Student: The target is a YkuS family protein from Eubacteriales. Its site spans helices, a strand and nearby loops, and the binder is an antibody Fv.

Target sequence: MKRVGVEKSLQNVKTFLSNEGYDVVEFENNNSDIRNLDAVVVTGQSNNFLGMQNTTTKAPVISADGCTPEDIKNQLTNTFS

Starting design: VH: QVQLVQSGAEVKKPGASVKVSCKASGYGLKFFYINWMRQAPGQGLEWMGWINLKSGETTYADKFQGRVTFTLDTSISTAYMELSRLRSDDTAVYYCARQDIKLIDKSLRKWGQGTLVTVSS VL: DVVMTQSPLSLPVTLGQPASISCRSSQSLLDSNGYNYLHWYLQKPGQSPQLLIYLASRQAWGVPDRFSGSGSGTDFTLKISRVEAEDVGVYYCMQSLQSSLTFGQGTKLEIK

Predicted complex (target, then binder):
């Protein structure tokens, strides 16, 4: 089961991905440890904070800007394949 | 499974043209660029440009401007690279690689298997 | 265009020993968003290049932990903590800060 970090503001994405069988973990710009996530989904505004937390070794960062929840699922499928 | 499958090897004479295909498979293909690179025998990788898989918008490296054309057939998810007025120093393996627009890293995560183009008299 | 310079260009290594490859860029690859747009690829003999490290230090999926990347700005390093036979090939750094991508010259790793 893939663990996907979803920015707290993206509740519709969290709900959709949870219903699709992902283990969704919410995060915000605090002391959350994101090193054990398989992918991270953010708004464009949060990209900078994840760059400053340069501790993630394997989790790609997907921008939700301009994406439906289905678009994000498709990007995750492509990323994990 | 996402894959890039390229057309087979080509042998051409100087002055001819070559057209290499790169078929993309997978879900959610609307957010990708296909980048083209080449690698002459014993040499490094050289970027030739990209095409947006959804819009068909192109960018060409200055070195190839005027000789290379990228096209797209969306009905079969296939990108094409055509290089004209071939010279012997165009002998190389040509690669396509996809660049995911929605990933912030802008890396080339998936590469085709390569297509050898040999230009000889 | 951003010029990428690798050293060494040839790297013979004894099995089980560490290896280190340097990549320098003609201009900073650190974007205002905090990411360094520097990636490392391995091209094994007879194969297409494969992504090892992205954004200077992040391991790609399926890449062994013995591969690590570090650096920021203009100076970057790829390290292999213990070289194995399957690590043979040519290593390339690549920048994607600009839309026109550029690669280093390549570093050929061989077992001596």
């Amino acid at each position: 089961m893939k663990r996907v970090g979803v920015e707290k503001s993206l509740q519709n994405v969290k709900t959709f991905l949870s219903n699709e069988g992902y283990d969704v973990v919410e995060f915000e710009n605090n002391n959350s440890d994101i090193r054990n996530l398989d992918a991270v989904v953010v708004t464009g505004q949060s990209n900078n904070f994840l760059g400053m937390q340069n501790t993630t070794t394997k989790a790609p960062v997907i921008s939700a800007d301009g994406c439906t929840p289905e678009d994000i699922k498709n990007q995750l499928t492509n990323t994990f394949s | 499974q996402v894959q890039l499958v390229q057309s087979g090897a080509e042998v051409k004479k100087p002055g001819a043209s070559v057209k290499v295909s790169c078929k993309a498979s997978g879900y959610g293909l609307k957010f990708f660029y296909i980048n083209w690179m080449r690698q002459a025998p014993g040499q490094g990788l050289e970027w030739m440009g990209w095409i947006n898989l959804k819009s068909g918008e192109t960018t060409y490296a200055d070195k190839f401007q005027g000789r290379v054309t990228f096209t797209l057939d969306t009905s079969i998810s296939t990108a094409y690279m055509e290089l004209s007025r071939l010279r012997s120093d165009d002998t190389a393996v040509y690669y396509c690689a996809r660049q995911d627009i929605k990933l912030i890293d802008k890396s080339l995560r998936k590469w085709g298997q390569g297509t050898l183009v040999t230009v000889s008299s | 265009d951003v010029v990428m310079t690798q050293s060494p260009l040839s790297l013979p290594v004894t099995l089980g020993q560490p290896a280190s490859i340097s990549c320098r860029s003609s201009q900073s690859l650190l974007d205002s968003n905090g990411y360094n747009y520097l990636h490392w690829y391995l091209q094994k003999p007879g194969q297409s290049p494969q992504l090892l490290i992205y954004l200077a230090s992040r391991q790609a999926w399926g890449v062994p932990d013995r591969f690590s990347g570090s650096g920021s700005g203009t100076d970057f390093t790829l390290k292999i903590s213990r070289v194995e036979a399957e690590d043979v090939g040519v290593y390339y750094c690549m920048q994607s800060l600009q839309s026109s991508l550029t690669f280093g010259q390549g570093t050929k790793l061989e077992i001596k």

How do they fit together?

Tutor: Every structure and binding outcome here is computed by prediction rather than measured. HC and LC mark the antibody's heavy and light chains, each numbered sequentially. CDR-H3 pairs backbone to backbone with the target's strand at V61 and S63, while CDR-H1 lies along the helix bearing target D71 and N78. The LC covers the stretch from target N48 to A59. Each mutant is compared with the baseline, the best design so far.

Student: What does LC Q59E do in CDR-L2?

Tutor: Predicted binding is about the same. Glutamine already rests against target K58, and glutamate keeps that contact while adding a salt bridge. The cost of pulling the charges away from water may offset their attraction. The edit is not kept.

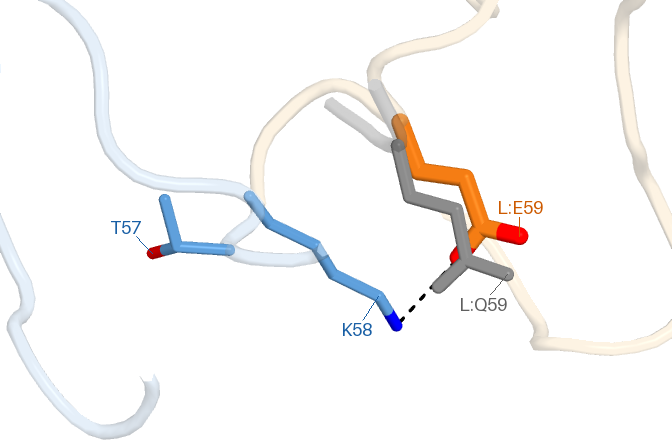
LC Q59E beside target T57 and K58, with the old side chain gray, the new one orange and target residues blue. Dashes in these pictures mark polar contacts in a single prediction; the discussion ignores those that don't recur across predictions.

Student: And HC K102Y, in CDR-H3?

Tutor: This mutant is predicted to bind far more weakly, so lysine stays. It pairs its backbone with target S63, hydrogen bonds to the backbone of D65 and lies against C67 and Q75. With tyrosine, the complex cannot be placed reliably. Perhaps the rigid ring does not fit where a flexible chain does.

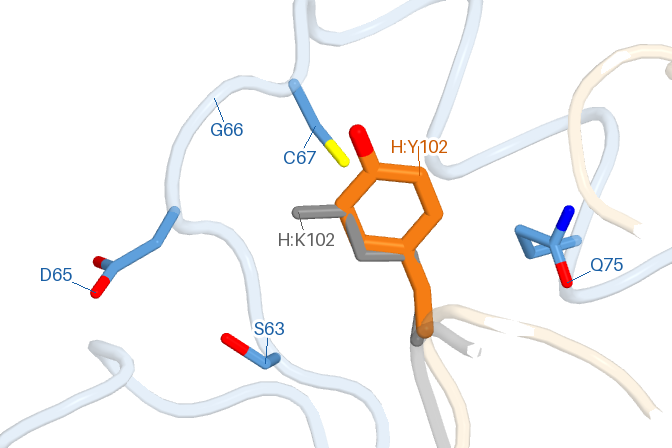
HC K102Y with target S63, D65, C67 and Q75.

Student: How does LC Y35M fare in CDR-L1?

Tutor: The predicted effect is neutral, and the baseline stands. Tyrosine touches target L50 and G51 and hydrogen bonds to the G51 backbone. Methionine retains only L50, and LC R58 loses its hydrogen bond to the target's A59 backbone. Those bonds seem dispensable here.

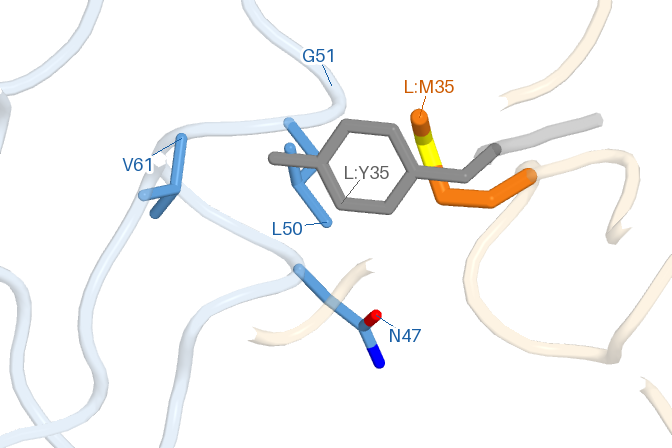
LC Y35M near target N47, L50, G51 and V61.

Student: What about HC L103F together with LC N33L?

Tutor: The modelled interaction gets weaker, so both are dropped. In CDR-H3, phenylalanine keeps leucine's contact with target I62 and adds P60. In CDR-L1, the new leucine meets target L50 where asparagine meets N48. Elsewhere, HC F32 loses target N78. The added hydrophobic bulk may shift the fit, but neither edit can be blamed alone.

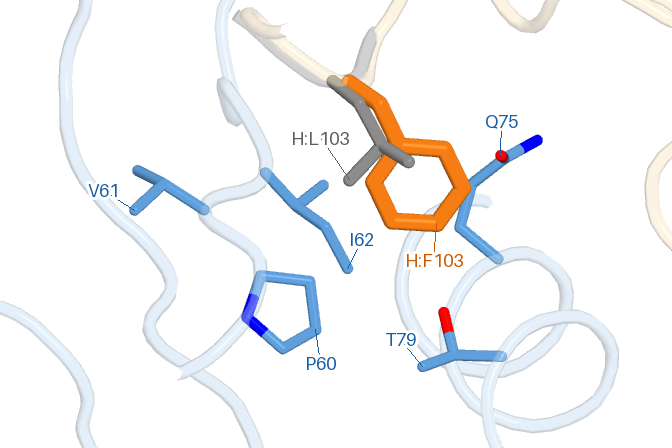
HC L103F among target P60, I62, Q75 and T79.

Student: Suppose CDR-H1 takes HC G26R, Y27F and F31Y.

Tutor: Modelled binding hardly changes, and none is kept. The arginine only grazes target T77, while HC F27 gives up the tyrosine's contacts with target N74, T77 and N78. HC Y31 still rests on target C67 and D71 and adds a hydrogen bond to the G66 backbone. With neighboring contacts also rearranging, gains and losses may cancel.

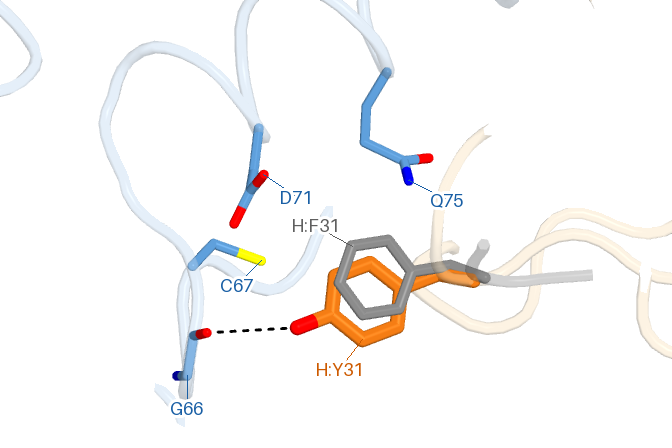
HC F31Y beside target G66, C67, D71 and Q75.

Student: What happens with HC R98L and LC Y54D?

Tutor: The predicted effect is negative, so the baseline holds. HC R98 in CDR-H3 brushes target N78, and the framework residue LC Y54 hydrogen bonds to the backbone of target K58 and A59. The mutant has no dependable modelled arrangement, so its contacts cannot tell us which edit matters.

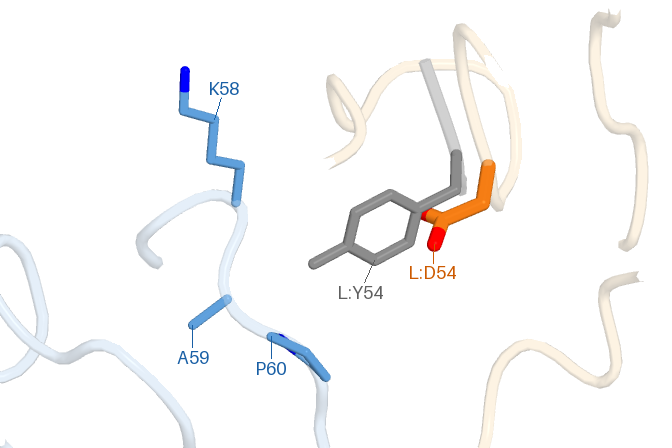
LC Y54D with target K58, A59 and P60.

Student: And LC S57N in CDR-L2?

Tutor: It makes little difference to predicted binding and is not adopted. Serine skims target N54, and asparagine skims T55 instead. HC V2 and R98 gain packing against target S81 and N78, respectively, with no evident benefit.

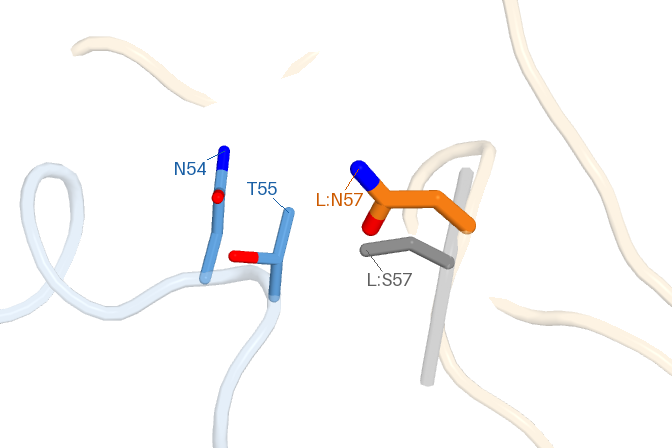
LC S57N near target N54 and T55.

Student: What does LC Q59D give?

Tutor: The modelled interaction stays about level, so glutamine remains. Like glutamate, aspartate preserves the contact with target K58 and adds a salt bridge. Neither length of acid appears to profit from that pairing.

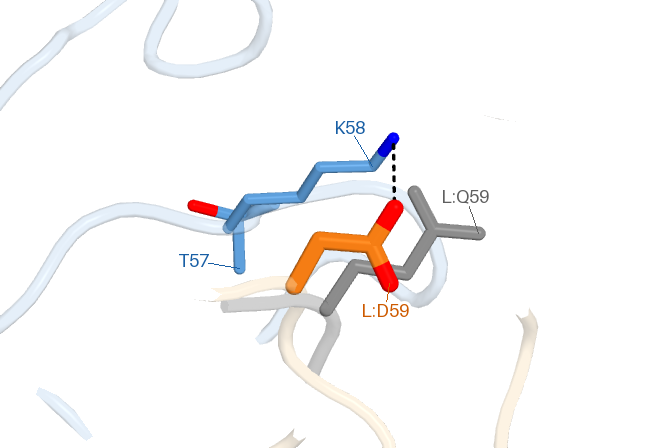
LC Q59D beside target T57 and K58.

Student: How about LC N33Y with LC Y54F?

Tutor: This mutant is predicted to bind more tightly and becomes the baseline. LC Y33 lies against target L50, replacing asparagine's contact with N48. LC F54, lacking the hydroxyl, trades hydrogen bonds to the target's backbone for packing against A59 and P60. Both rings plausibly suit these nonpolar surfaces, though their contributions cannot be separated.

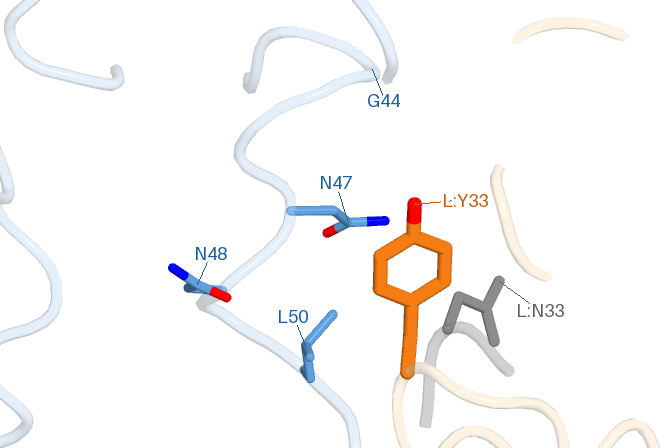
LC N33Y among target G44, N47, N48 and L50.

Student: On that baseline, what do HC K102Y and LC S57Y do?

Tutor: The modelled interaction gets much weaker, and neither is kept. In the baseline, LC S57 has no lasting target contact, whereas HC K102 engages target S63, D65 and C67. The mutant's placement is too uncertain to read. HC K102Y is the likely cause, given its similar effect alone.

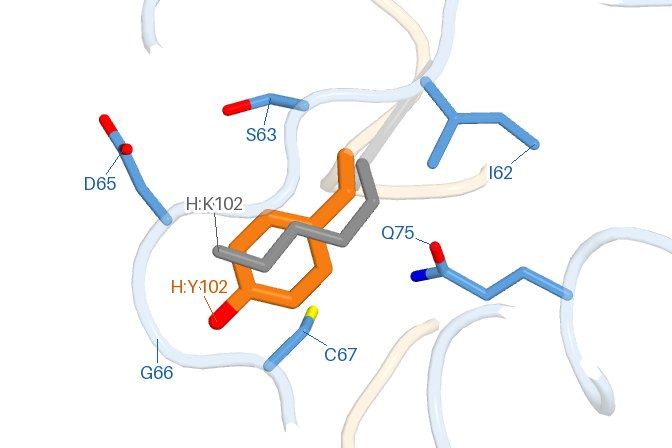
HC K102Y with target I62, S63, D65 and C67.

Student: What about LC F54E?

Tutor: The predicted effect is strongly negative, so phenylalanine stays. Its ring covers target A59 and P60, while glutamate finds no stable contact. HC D100 also loses a hydrogen bond to target Q75. A charged group probably suits this nonpolar patch poorly, which also fits the mutant containing LC Y54D.

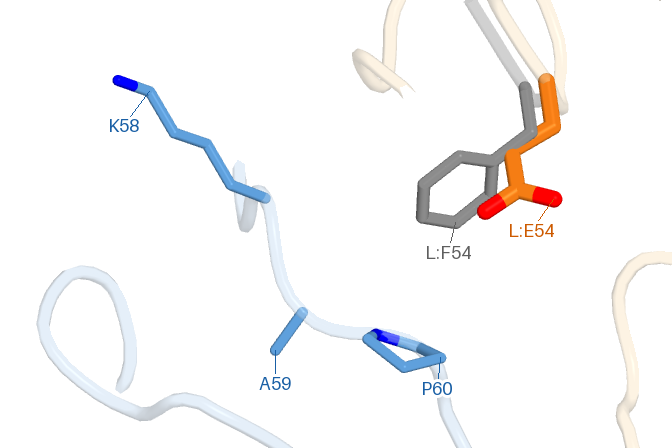
LC F54E beside target K58, A59 and P60.

Student: And HC K102L?

Tutor: The modelled interaction gets stronger, making this the new baseline. Leucine keeps the backbone pairing with target S63 and the contact with C67, gives up the hydrogen bond to D65 and gains Q75. HC D100 and L103 also settle against target Q75. The spot seems to prefer a moderately sized aliphatic chain to either a charge or tyrosine's ring.

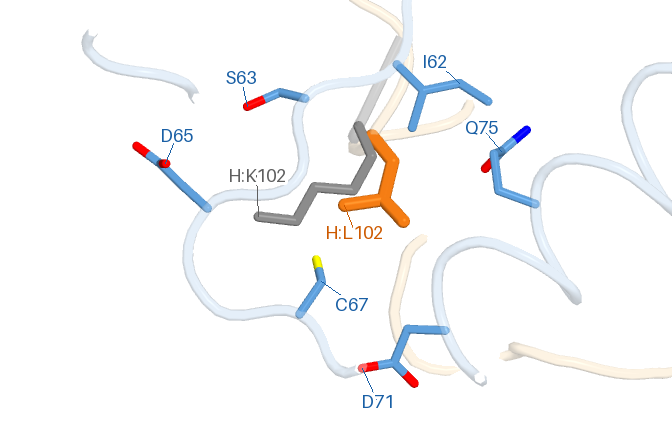
HC K102L among target S63, D65, C67 and Q75.

Student: What comes of HC F32M, LC Y35F and LC A60F together?

Tutor: Predicted binding is essentially unchanged, so the baseline stays. HC M32 loses the phenylalanine's contact with target N78. LC Y35 touches target Q53 in this baseline, whereas LC F35 meets target N47, L50 and G51. LC position 60, in CDR-L2, has no consistent contact with either side chain. The LC's gains may balance the HC's loss.

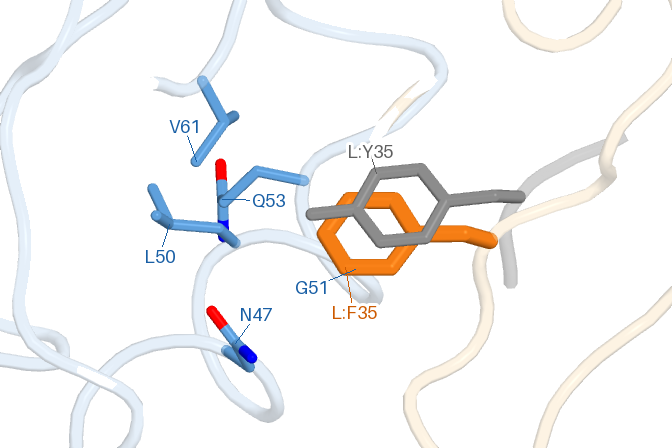
LC Y35F near target N47, L50, G51 and Q53.

Student: How do HC L29F and K30R fare in CDR-H1?

Tutor: The mutant is predicted to bind more weakly and is set aside. Neither residue at HC position 29 holds onto the target, and arginine preserves lysine's salt bridge with target D71. HC K110 even gains a hydrogen bond to the target's S81 backbone. The contacts do not explain this result.

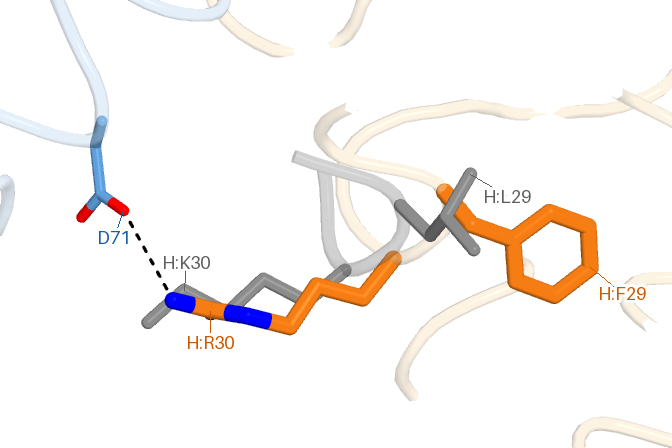
HC K30R and L29F with target D71.

Student: What about HC F31K with HC F32M and LC Y35F?

Tutor: The predicted effect is positive, and all three enter the baseline. HC K31 keeps the phenylalanine's contact with target D71 and forms a salt bridge to it, while HC K30 loses its own. HC M32 lets go of target N78, and LC F35 exchanges target Q53 for L50, G51 and V61. HC L102 also gains target I62 and D71. The neutral mutant sharing HC F32M and LC Y35F points toward the lysine, but it also carries LC A60F, so the credit is uncertain.

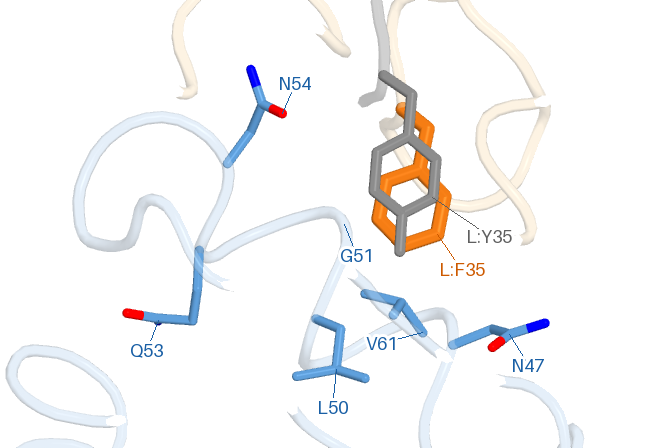
LC Y35F among target L50, G51, Q53 and V61.

Student: And HC L102I?

Tutor: The modelled interaction gets weaker, so leucine stays. Isoleucine retains the backbone pairing with target S63 and touches I62, C67 and Q75, but misses D71 and I72. HC R98 also loses its hydrogen bond to the target's N78 backbone. Branching closer to the backbone probably keeps isoleucine from filling the same space.

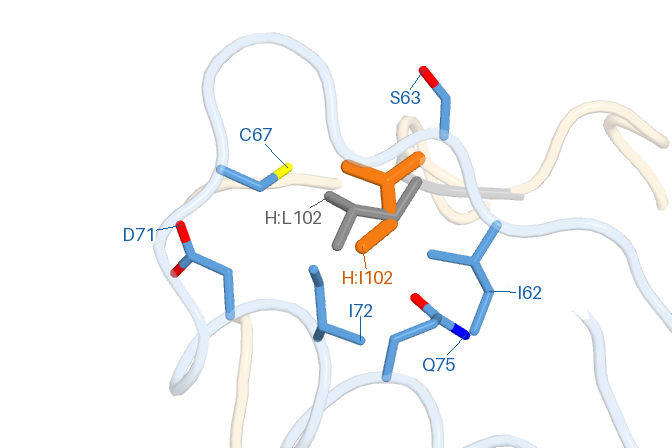
HC L102I with target I62, C67, D71, I72 and Q75.

Student: Which design is best overall?

Tutor: The one carrying HC F31K, F32M and K102L with LC N33Y, Y35F and Y54F. It is predicted to bind far more tightly than the start, and its interface is modelled with confidence.

Final design: VH: QVQLVQSGAEVKKPGASVKVSCKASGYGLKKMYINWMRQAPGQGLEWMGWINLKSGETTYADKFQGRVTFTLDTSISTAYMELSRLRSDDTAVYYCARQDILLIDKSLRKWGQGTLVTVSS VL: DVVMTQSPLSLPVTLGQPASISCRSSQSLLDSYGFNYLHWYLQKPGQSPQLLIFLASRQAWGVPDRFSGSGSGTDFTLKISRVEAEDVGVYYCMQSLQSSLTFGQGTKLEIK

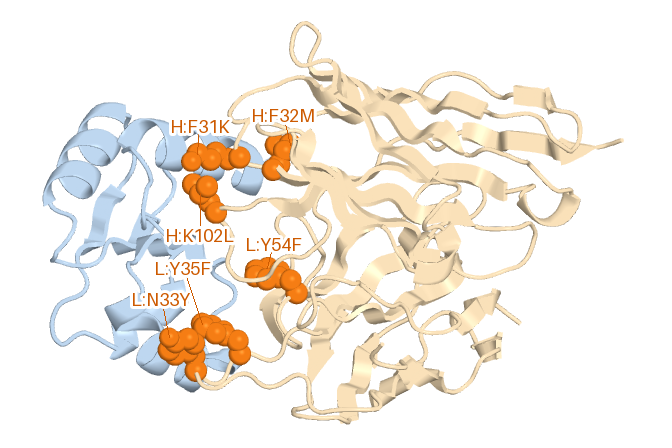
The whole final complex, with the target pale blue, the binder pale orange and side chains that differ from the start as orange spheres.

Student: So what does this target want from a binder?

Tutor: The predictions favor a CDR-H3 that pairs with the target's strand, HC L102 with target S63 and HC I104 with target V61. Leucine is the best residue tried at HC 102, where it fits among target I62, C67, D71, I72 and Q75. Along that helix, the favored design has HC K31 bridging to target D71, HC D100 hydrogen bonding to target Q75, and HC V2, Y27 and R98 holding target N78.

On the LC, the predictions favor aromatic rings: F54 on target P60, F35 on target L50, G51 and V61, and Y33 beside target N47 and N48. These rings, like HC K31, show their gains only in combination with other edits.

They disfavor tyrosine at HC 102 and glutamate at LC 54 most strongly, and isoleucine at HC 102 also falls short. An acid at LC 59 brings no predicted gain against target K58, which already pairs with LC D65. Overall, well-fitted nonpolar packing appears to count for more than extra polar contacts.